Biochemist: The target is a bacterial flavin oxidoreductase / NADH oxidase family protein: MLKPFKLGAYELPNRMVMAPLTRMRAKAGNIPQEMNEVYYTQRASAGLIISEATQILPQGLGYPNTPGIHSPEQIQGWKKITQAVHKNNGRIFLQLWHVGRISHPSLQPNGELPVAPSAIAPEGKANTFSGEQPFVTPRALETEEIPAIVEQYRQGAKNALEAGFNGVEIHSANGYLLDQFLHDGSNQRTDQYGGSIKNRARFLMEVVEAITSIWDADKVGVR

The starting design is a 65-residue minibinder: MKSLAEAMLDLLDEVEKSGKPVEVEYEDEKGTILPLLAEYKEDGVTLSATSKNGVFFQITIDNSN

A model of the two together, with the target as the first chain:
């Protein structure tokens, strides 16, 4: 039996939370489209829907055709979806995402390296437009770049509010960027973002703070 | 006055040093109280925030190498 899911102000009887599957069906410009709307509308009777993981900026892209939340067209596409879900008495949260090193230069803006806390390649292969490709060694983020990514999470939360979501979920699991900072195997930094538990958690806590400056904390989840 | 991030980091630091659960009530600028708890659990150090309607969020930080 799956345990009940609670996101602050929402208590859902009998586990009616639909954790979405990444569908890879966004159109050019990573815009959610009509098929995404149909998918979510058919599930509006769930107590709460958590969207597919949605990148906060182009750098956070790790899979072909995943939706974003960083352009006006993306916000408008999501707004149509949230309006349809609400019309069917549903509730939906946007899962905010940055894949970090779980990407490939062919998926990155200008063919640049994926970013990560440290220049350590993951095991396995990326899914690219040209099929599976080995993961590459990412570029370690400079200390001074991290506040800008925190701000992109804040802007993503703001865009989710504009798009009509009921709340947001921070994707800090599954080996993506935030999770990469949390674990010492992927985070070997020597600045204030590495080493101790406190330092490894710093980036995530700054993201939580930034997002809760936009959303009441009882409308913010962390995975 | 501490920010929310600073308050959460201080709790993590305190639980790591003491090994015992640490609770604090964080008050934002509007007077809203956010109860924070940090504690060791089976899978690592866990920080949670609770509302009257349940847990806002829960974060687990793995100590594995």
């Amino acid at each position: 039996m799956l345990k009940p899911f609670k996101l602050g102000a929402y208590e859902l009887p009998n586990r009616m939370v639909m954790a979405p599957l990444t569908r890879m069906r966004a159109k050019a410009g990573n815009i959610p489209q009509e098929m995404n709307e149909v998918y979510y509308t058919q599930r509006a009777s769930a107590g709460l829907i958590i969207s597919e993981a949605t990148q906060i900026l182009p750098q956070g892209l790790g899979y072909p055709n995943t939706p974003g939340i960083h352009s006006p067209e993306q916000i408008q596409g999501w707004k149509k979806i949230t309006q349809a879900v609400h019309k069917n008495n549903g509730r939906i949260f946007l899962q905010l995402w940055h894949v970090g090193r779980i990407s490939h230069p062919s998926l990155q803006p200008n063919g640049e390296l994926p970013v990560a806390p440290s220049a350590i390649a993951p095991e396995g292969k990326a899914n690219t437009f040209s099929g599976e490709q080995p993961f590459v060694t990412p570029r370690a983020l400079e200390t001074e770049e991290i506040p800008a990514i925190v701000e992109q999470y804040r802007q993503g939360a703001k865009n989710a509010l504009e798009a009509g979501f009921n709340g947001v979920e921070i994707h800090s699991a599954n080996g993506y960027l935030l999770d990469q900072f949390l674990h010492d195997g992927s985070n070997q930094r020597t600045d204030q973002y590495g080493g101790s538990i406190k330092n490894r958690a710093r980036f995530l806590m700054e993201v939580v703070e930034a997002i809760t400056s936009i959303w009441d904390a009882d409308k913010v989840g962390v995975r | 006055m501490k920010s929310l991030a600073e308050a959460m980091l201080d709790l993590l630091d305190e639980v790591e040093k003491s090994g015992k659960p640490v609770e604090v009530e964080y008050e934002d600028e509007k007077g809203t109280i956010l109860p924070l708890l940090a504690e060791y659990k089976e899978d690592g150090v866990t920080l949670s925030a609770t509302s009257k309607n349940g847990v806002f969020f829960q974060i687990t930080i793995d100590n594995s190498n």

Where do they meet?

Structural biologist: The binder's first helix and fourth strand lie against a target helix bearing I197, K198, M205, V208 and E209. That strand also reaches the target's strand residue V222 and loop residues H183, A217 and D218. All structures and binding effects here come from computation, not measurement.

Biochemist: Does the replacement L9V in the binder improve binding?

Structural biologist: No, it makes predicted binding far worse. In the binder's helix, L9 rests against target K198, A201, R202 and M205, whereas the mutant cannot be placed reliably. Valine probably lacks leucine's nonpolar reach, and it suits helices less well.

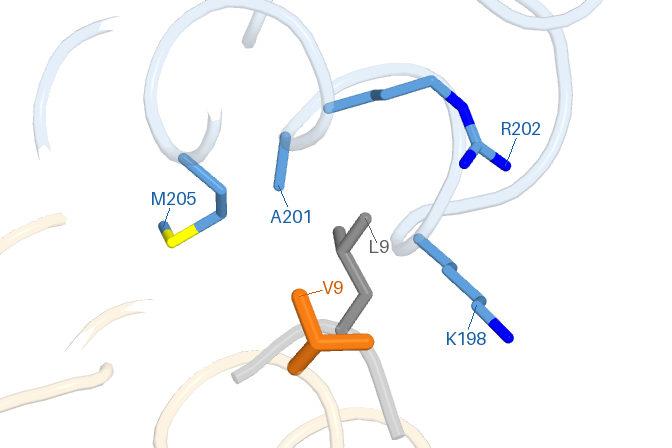
L9V beside target K198, A201, R202 and M205, with the old side chain gray, the new one orange and target residues blue. Dashes in these pictures mark polar contacts in a single prediction; only those that persist from model to model count as bonds in the text.

Biochemist: Does the M8F mutant bind more tightly or more loosely than the parent sequence?

Structural biologist: More loosely, the prediction says. The binder's helical M8 touches target M205 and V208, while phenylalanine keeps only M205. Despite gains elsewhere, binder A5 loses its backbone hydrogen bond to target E209. A rigid ring may fit less well than a flexible chain.

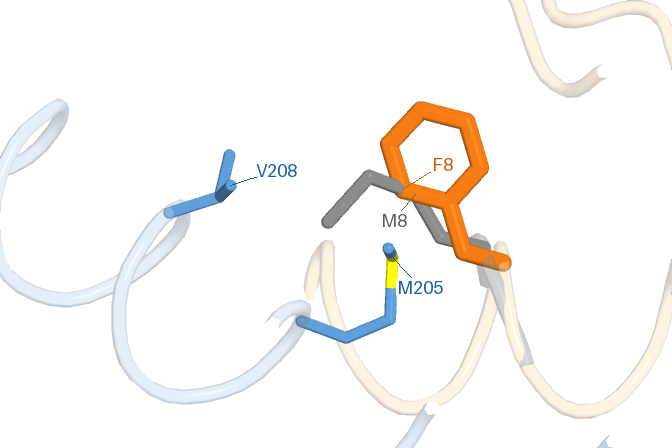
M8F with target M205 and V208.

Biochemist: How does binding shift, if at all, with S64A?

Structural biologist: It stays about level in the model. Either residue in this binder loop only grazes target D184, so the hydroxyl seems to contribute little. The parent sequence remains the starting design.

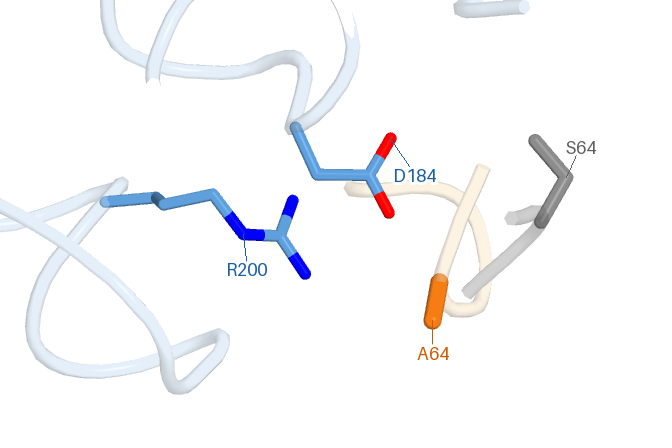
S64A near target D184 and R200, with the old binder laid onto the new pose.

Biochemist: What is your verdict on F57M: a help, a hindrance or neither?

Structural biologist: A predicted help, and it enters the parent sequence. On the binder's fourth strand, F57 meets target V208 and V222; methionine keeps V222 and trades V208 for M205. Binder L47 now also reaches target M205, and binder S51 meets target A217 and D218, though some other contacts lapse. The flexible side chain may let the sheet settle more comfortably.

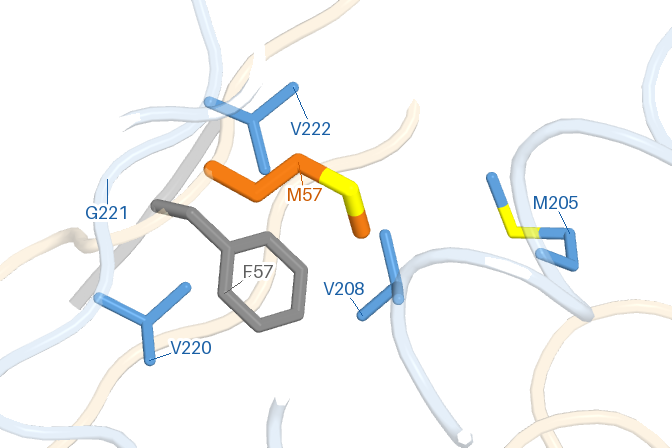
F57M among target M205, V208, V220, G221 and V222.

Biochemist: Does E16I improve on that new parent sequence?

Structural biologist: No, computed binding is worse. Both side chains touch target I197 from the binder's helix, but binder V45, L47 and S51 lose their contacts as the helix gains others. A more hydrophobic residue here seems to come at the sheet's expense.

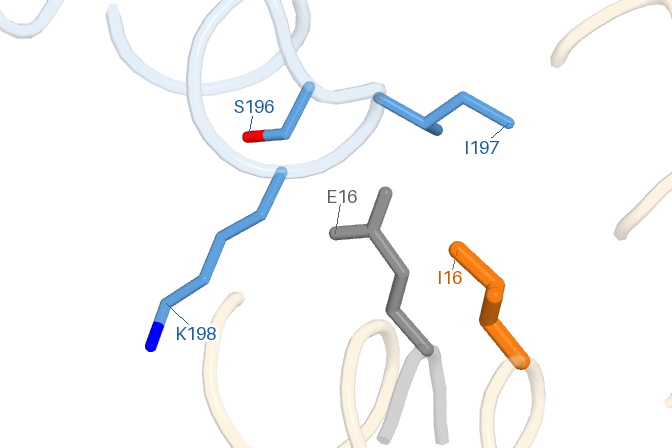
E16I beside target S196, I197 and K198.

Biochemist: Is M8R a tighter or a looser binder?

Structural biologist: Far looser, by prediction. Binder M8 lies against target M205 and V208, and with arginine no dependable arrangement emerges. Burying a charge against those nonpolar side chains is probably costly. Together with M8F, this suggests a need for both flexibility and nonpolar character.

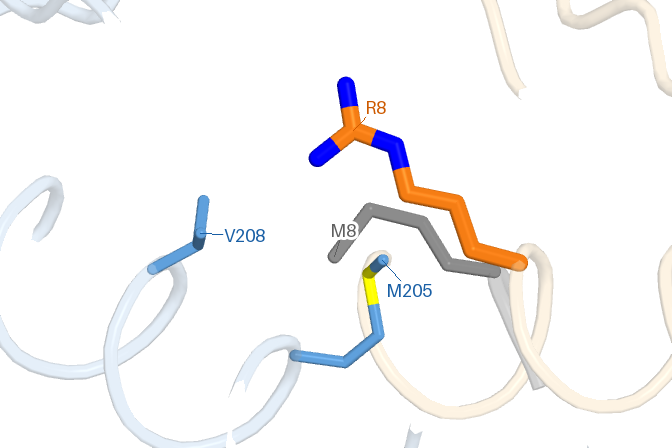
M8R with target M205 and V208.

Biochemist: Which way, if either, does A5K move binding?

Structural biologist: Downward in the model. The binder's helical A5 touches target M205 and E209, with a backbone hydrogen bond to the latter. Lysine keeps these, reaches target E206 and forms a salt bridge with E209. However, binder L4 loses its backbone bond to E209, and binder S51 leaves the target loop, which may outweigh the new charge pair.

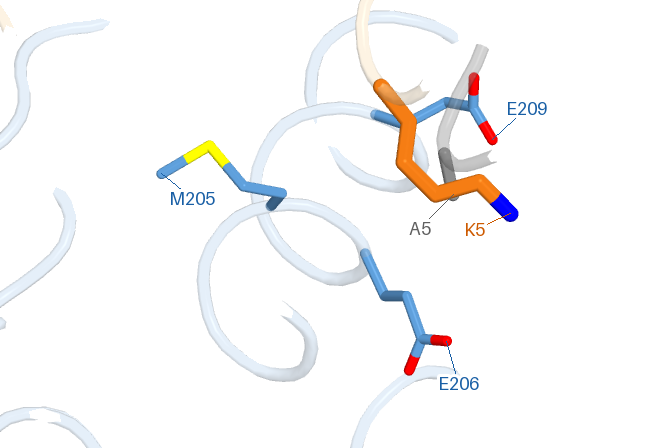
A5K beside target M205, E206 and E209.

Biochemist: Is E16Y a help, a hindrance or neither?

Structural biologist: A large predicted hindrance. Tyrosine retains glutamate's contact with target I197, yet binder V45, L47 and S51 disengage, as with isoleucine. Both replacements remove a negative charge near target K198, which might matter, although the contacts don't establish that.

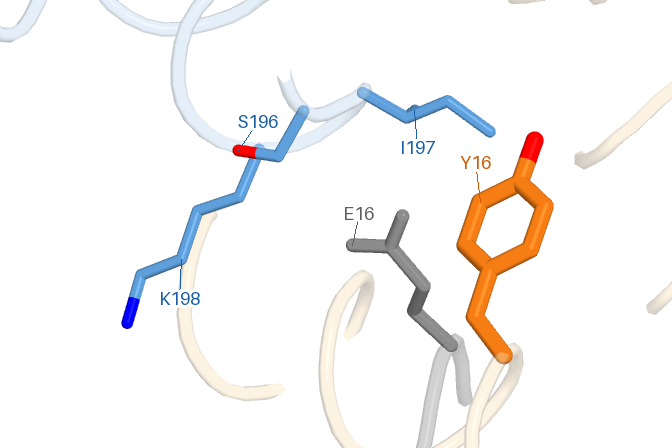
E16Y beside target S196, I197 and K198.

Biochemist: Does N63F strengthen binding?

Structural biologist: No, it is expected to weaken it greatly. The binder's loop residue N63 only skims target D184, I197 and R200. Phenylalanine settles against I197, while binder V45 loses that same partner and binder L47 loses target M205. The ring may displace more useful packing.

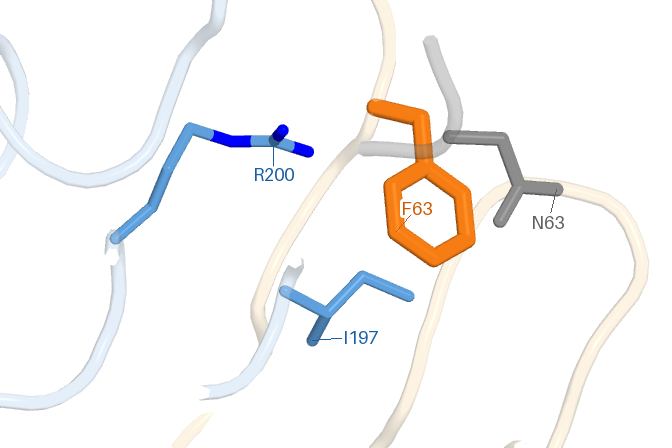
N63F with target I197 and R200.

Biochemist: Does F56L hold the target more tightly or more loosely?

Structural biologist: Much more loosely, as modelled. In the parent sequence, F56 on the fourth strand nestles among target V208, A217, V220 and V222, and its backbone hydrogen-bonds to that of V222. Leucine exchanges all this for a contact with target D218. The ring probably anchors the strand where the backbones can pair.

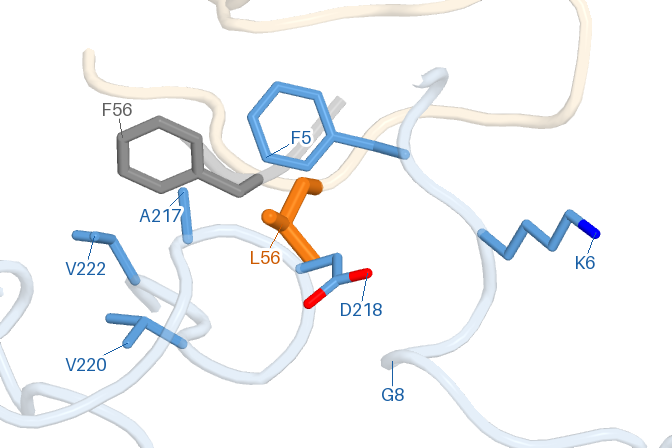
F56L among target F5, K6, G8, A217, D218, V220 and V222.

Biochemist: How does binding respond to F56A?

Structural biologist: Predicted binding drops steeply. Alanine merely brushes target A217, D218 and V220, and the backbone bond to V222 disappears again. Neither smaller aliphatic side chain appears able to fill the ring's space.

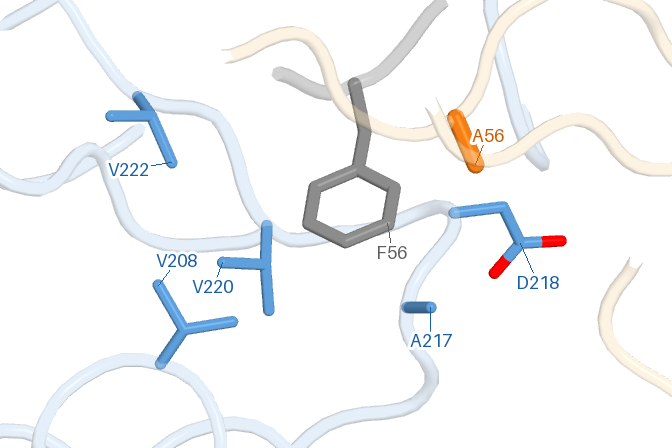
F56A among target V208, A217, D218, V220 and V222.

Biochemist: What is your verdict on L4K?

Structural biologist: A major hindrance in the prediction. At the start of the binder's helix, L4 hydrogen-bonds to target E209 through its backbone. Lysine keeps that bond and adds contact with E209, but the binder shifts, its S3 losing a hydrogen bond to E209 and its F56 losing target V208. An opposite charge nearby apparently cannot offset that disturbance.

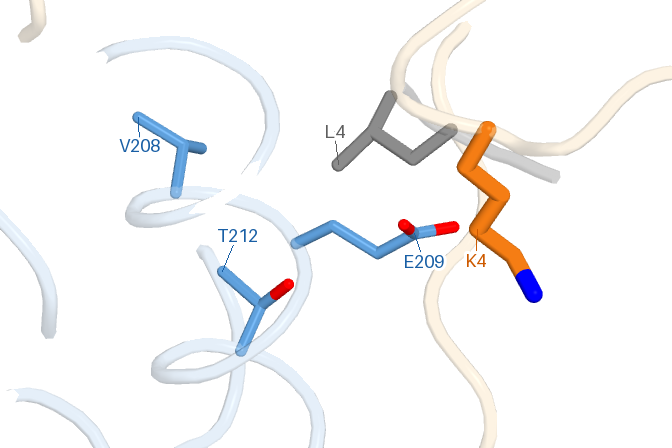
L4K near target V208, E209 and T212.

Biochemist: Does L9Q improve binding?

Structural biologist: No, computed binding is far worse. Glutamine keeps leucine's contacts with target K198 and M205 but loses R202, and binder F56 loses its backbone bond to target V222. Taken with L9V, this suggests that both leucine's shape and its nonpolar surface matter.

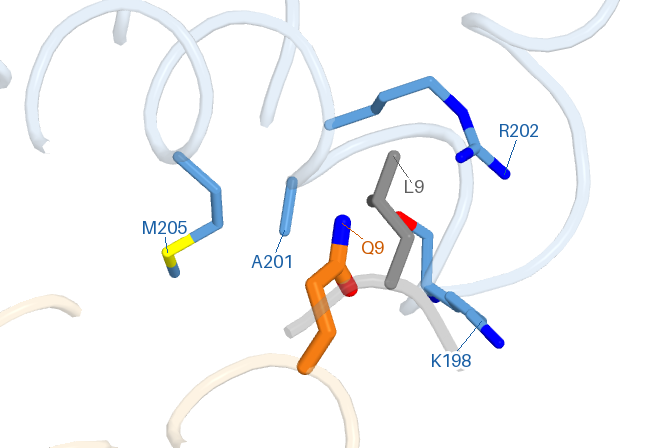
L9Q beside target K198, A201, R202 and M205.

Biochemist: Does D62P bind more tightly or more loosely than the parent sequence?

Structural biologist: More tightly, by prediction, so it is carried forward. On the binder's fourth strand, D62 touches and hydrogen-bonds to target H183, with a backbone bond to target R200. Proline gives up the hydrogen bond to H183, keeps the rest and adds target L182, while binder I61 moves from L182 to R200. Its nonpolar ring may suit this spot and steady the backbone.

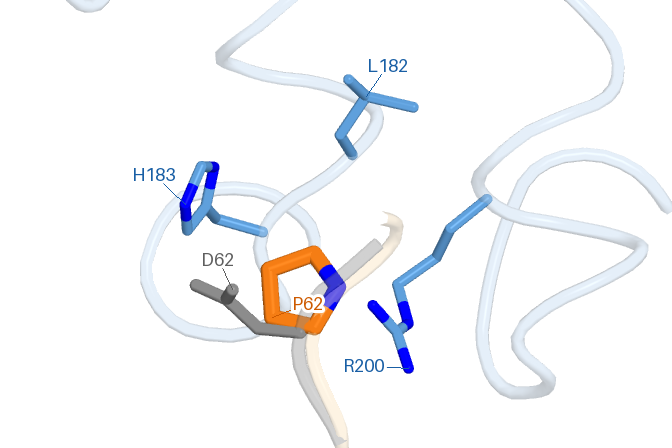
D62P with target L182, H183 and R200.

Biochemist: How does binding shift, if at all, with L47R?

Structural biologist: Sharply downward in the model, so leucine stays. L47 on the binder's third strand leans on target M205, and the mutant finds no convincing placement. Arginine probably brings charge into a hydrophobic cluster.

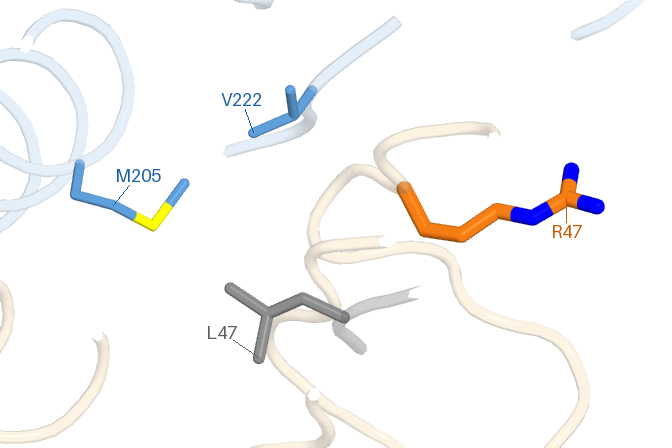
L47R near target M205 and V222, with the mutant laid onto the earlier design's pose.

Biochemist: Which design is best overall?

Structural biologist: F57M+D62P, which has a confidently modelled interface and is predicted to bind far better than the start: MKSLAEAMLDLLDEVEKSGKPVEVEYEDEKGTILPLLAEYKEDGVTLSATSKNGVFMQITIPNSN

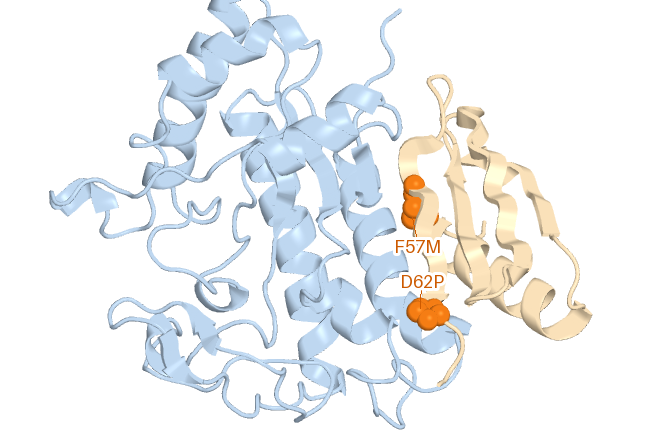
The whole final complex, with the target pale blue, the binder pale orange and the F57M+D62P side chains as orange spheres.

Biochemist: So what does this target want from a binder?

Structural biologist: The predictions favor closely fitted nonpolar side chains around target M205, V208 and V222: methionine at binder positions 8 and 57, leucine at 9 and 47, and phenylalanine at 56, where the backbones pair. They also favor proline at 62 against target L182 and H183, glutamate at 16, and an undisturbed binder S3, L4 and A5 hydrogen-bonding to target E209.

They disfavor arginine or glutamine at the hydrophobic positions tried, lysine at the start of the binder's helix, a smaller side chain at 9 or 56, isoleucine at 16, and aromatic rings at 8, 16 or 63. A new local contact seems worthwhile only when the rest of the interface can accommodate it.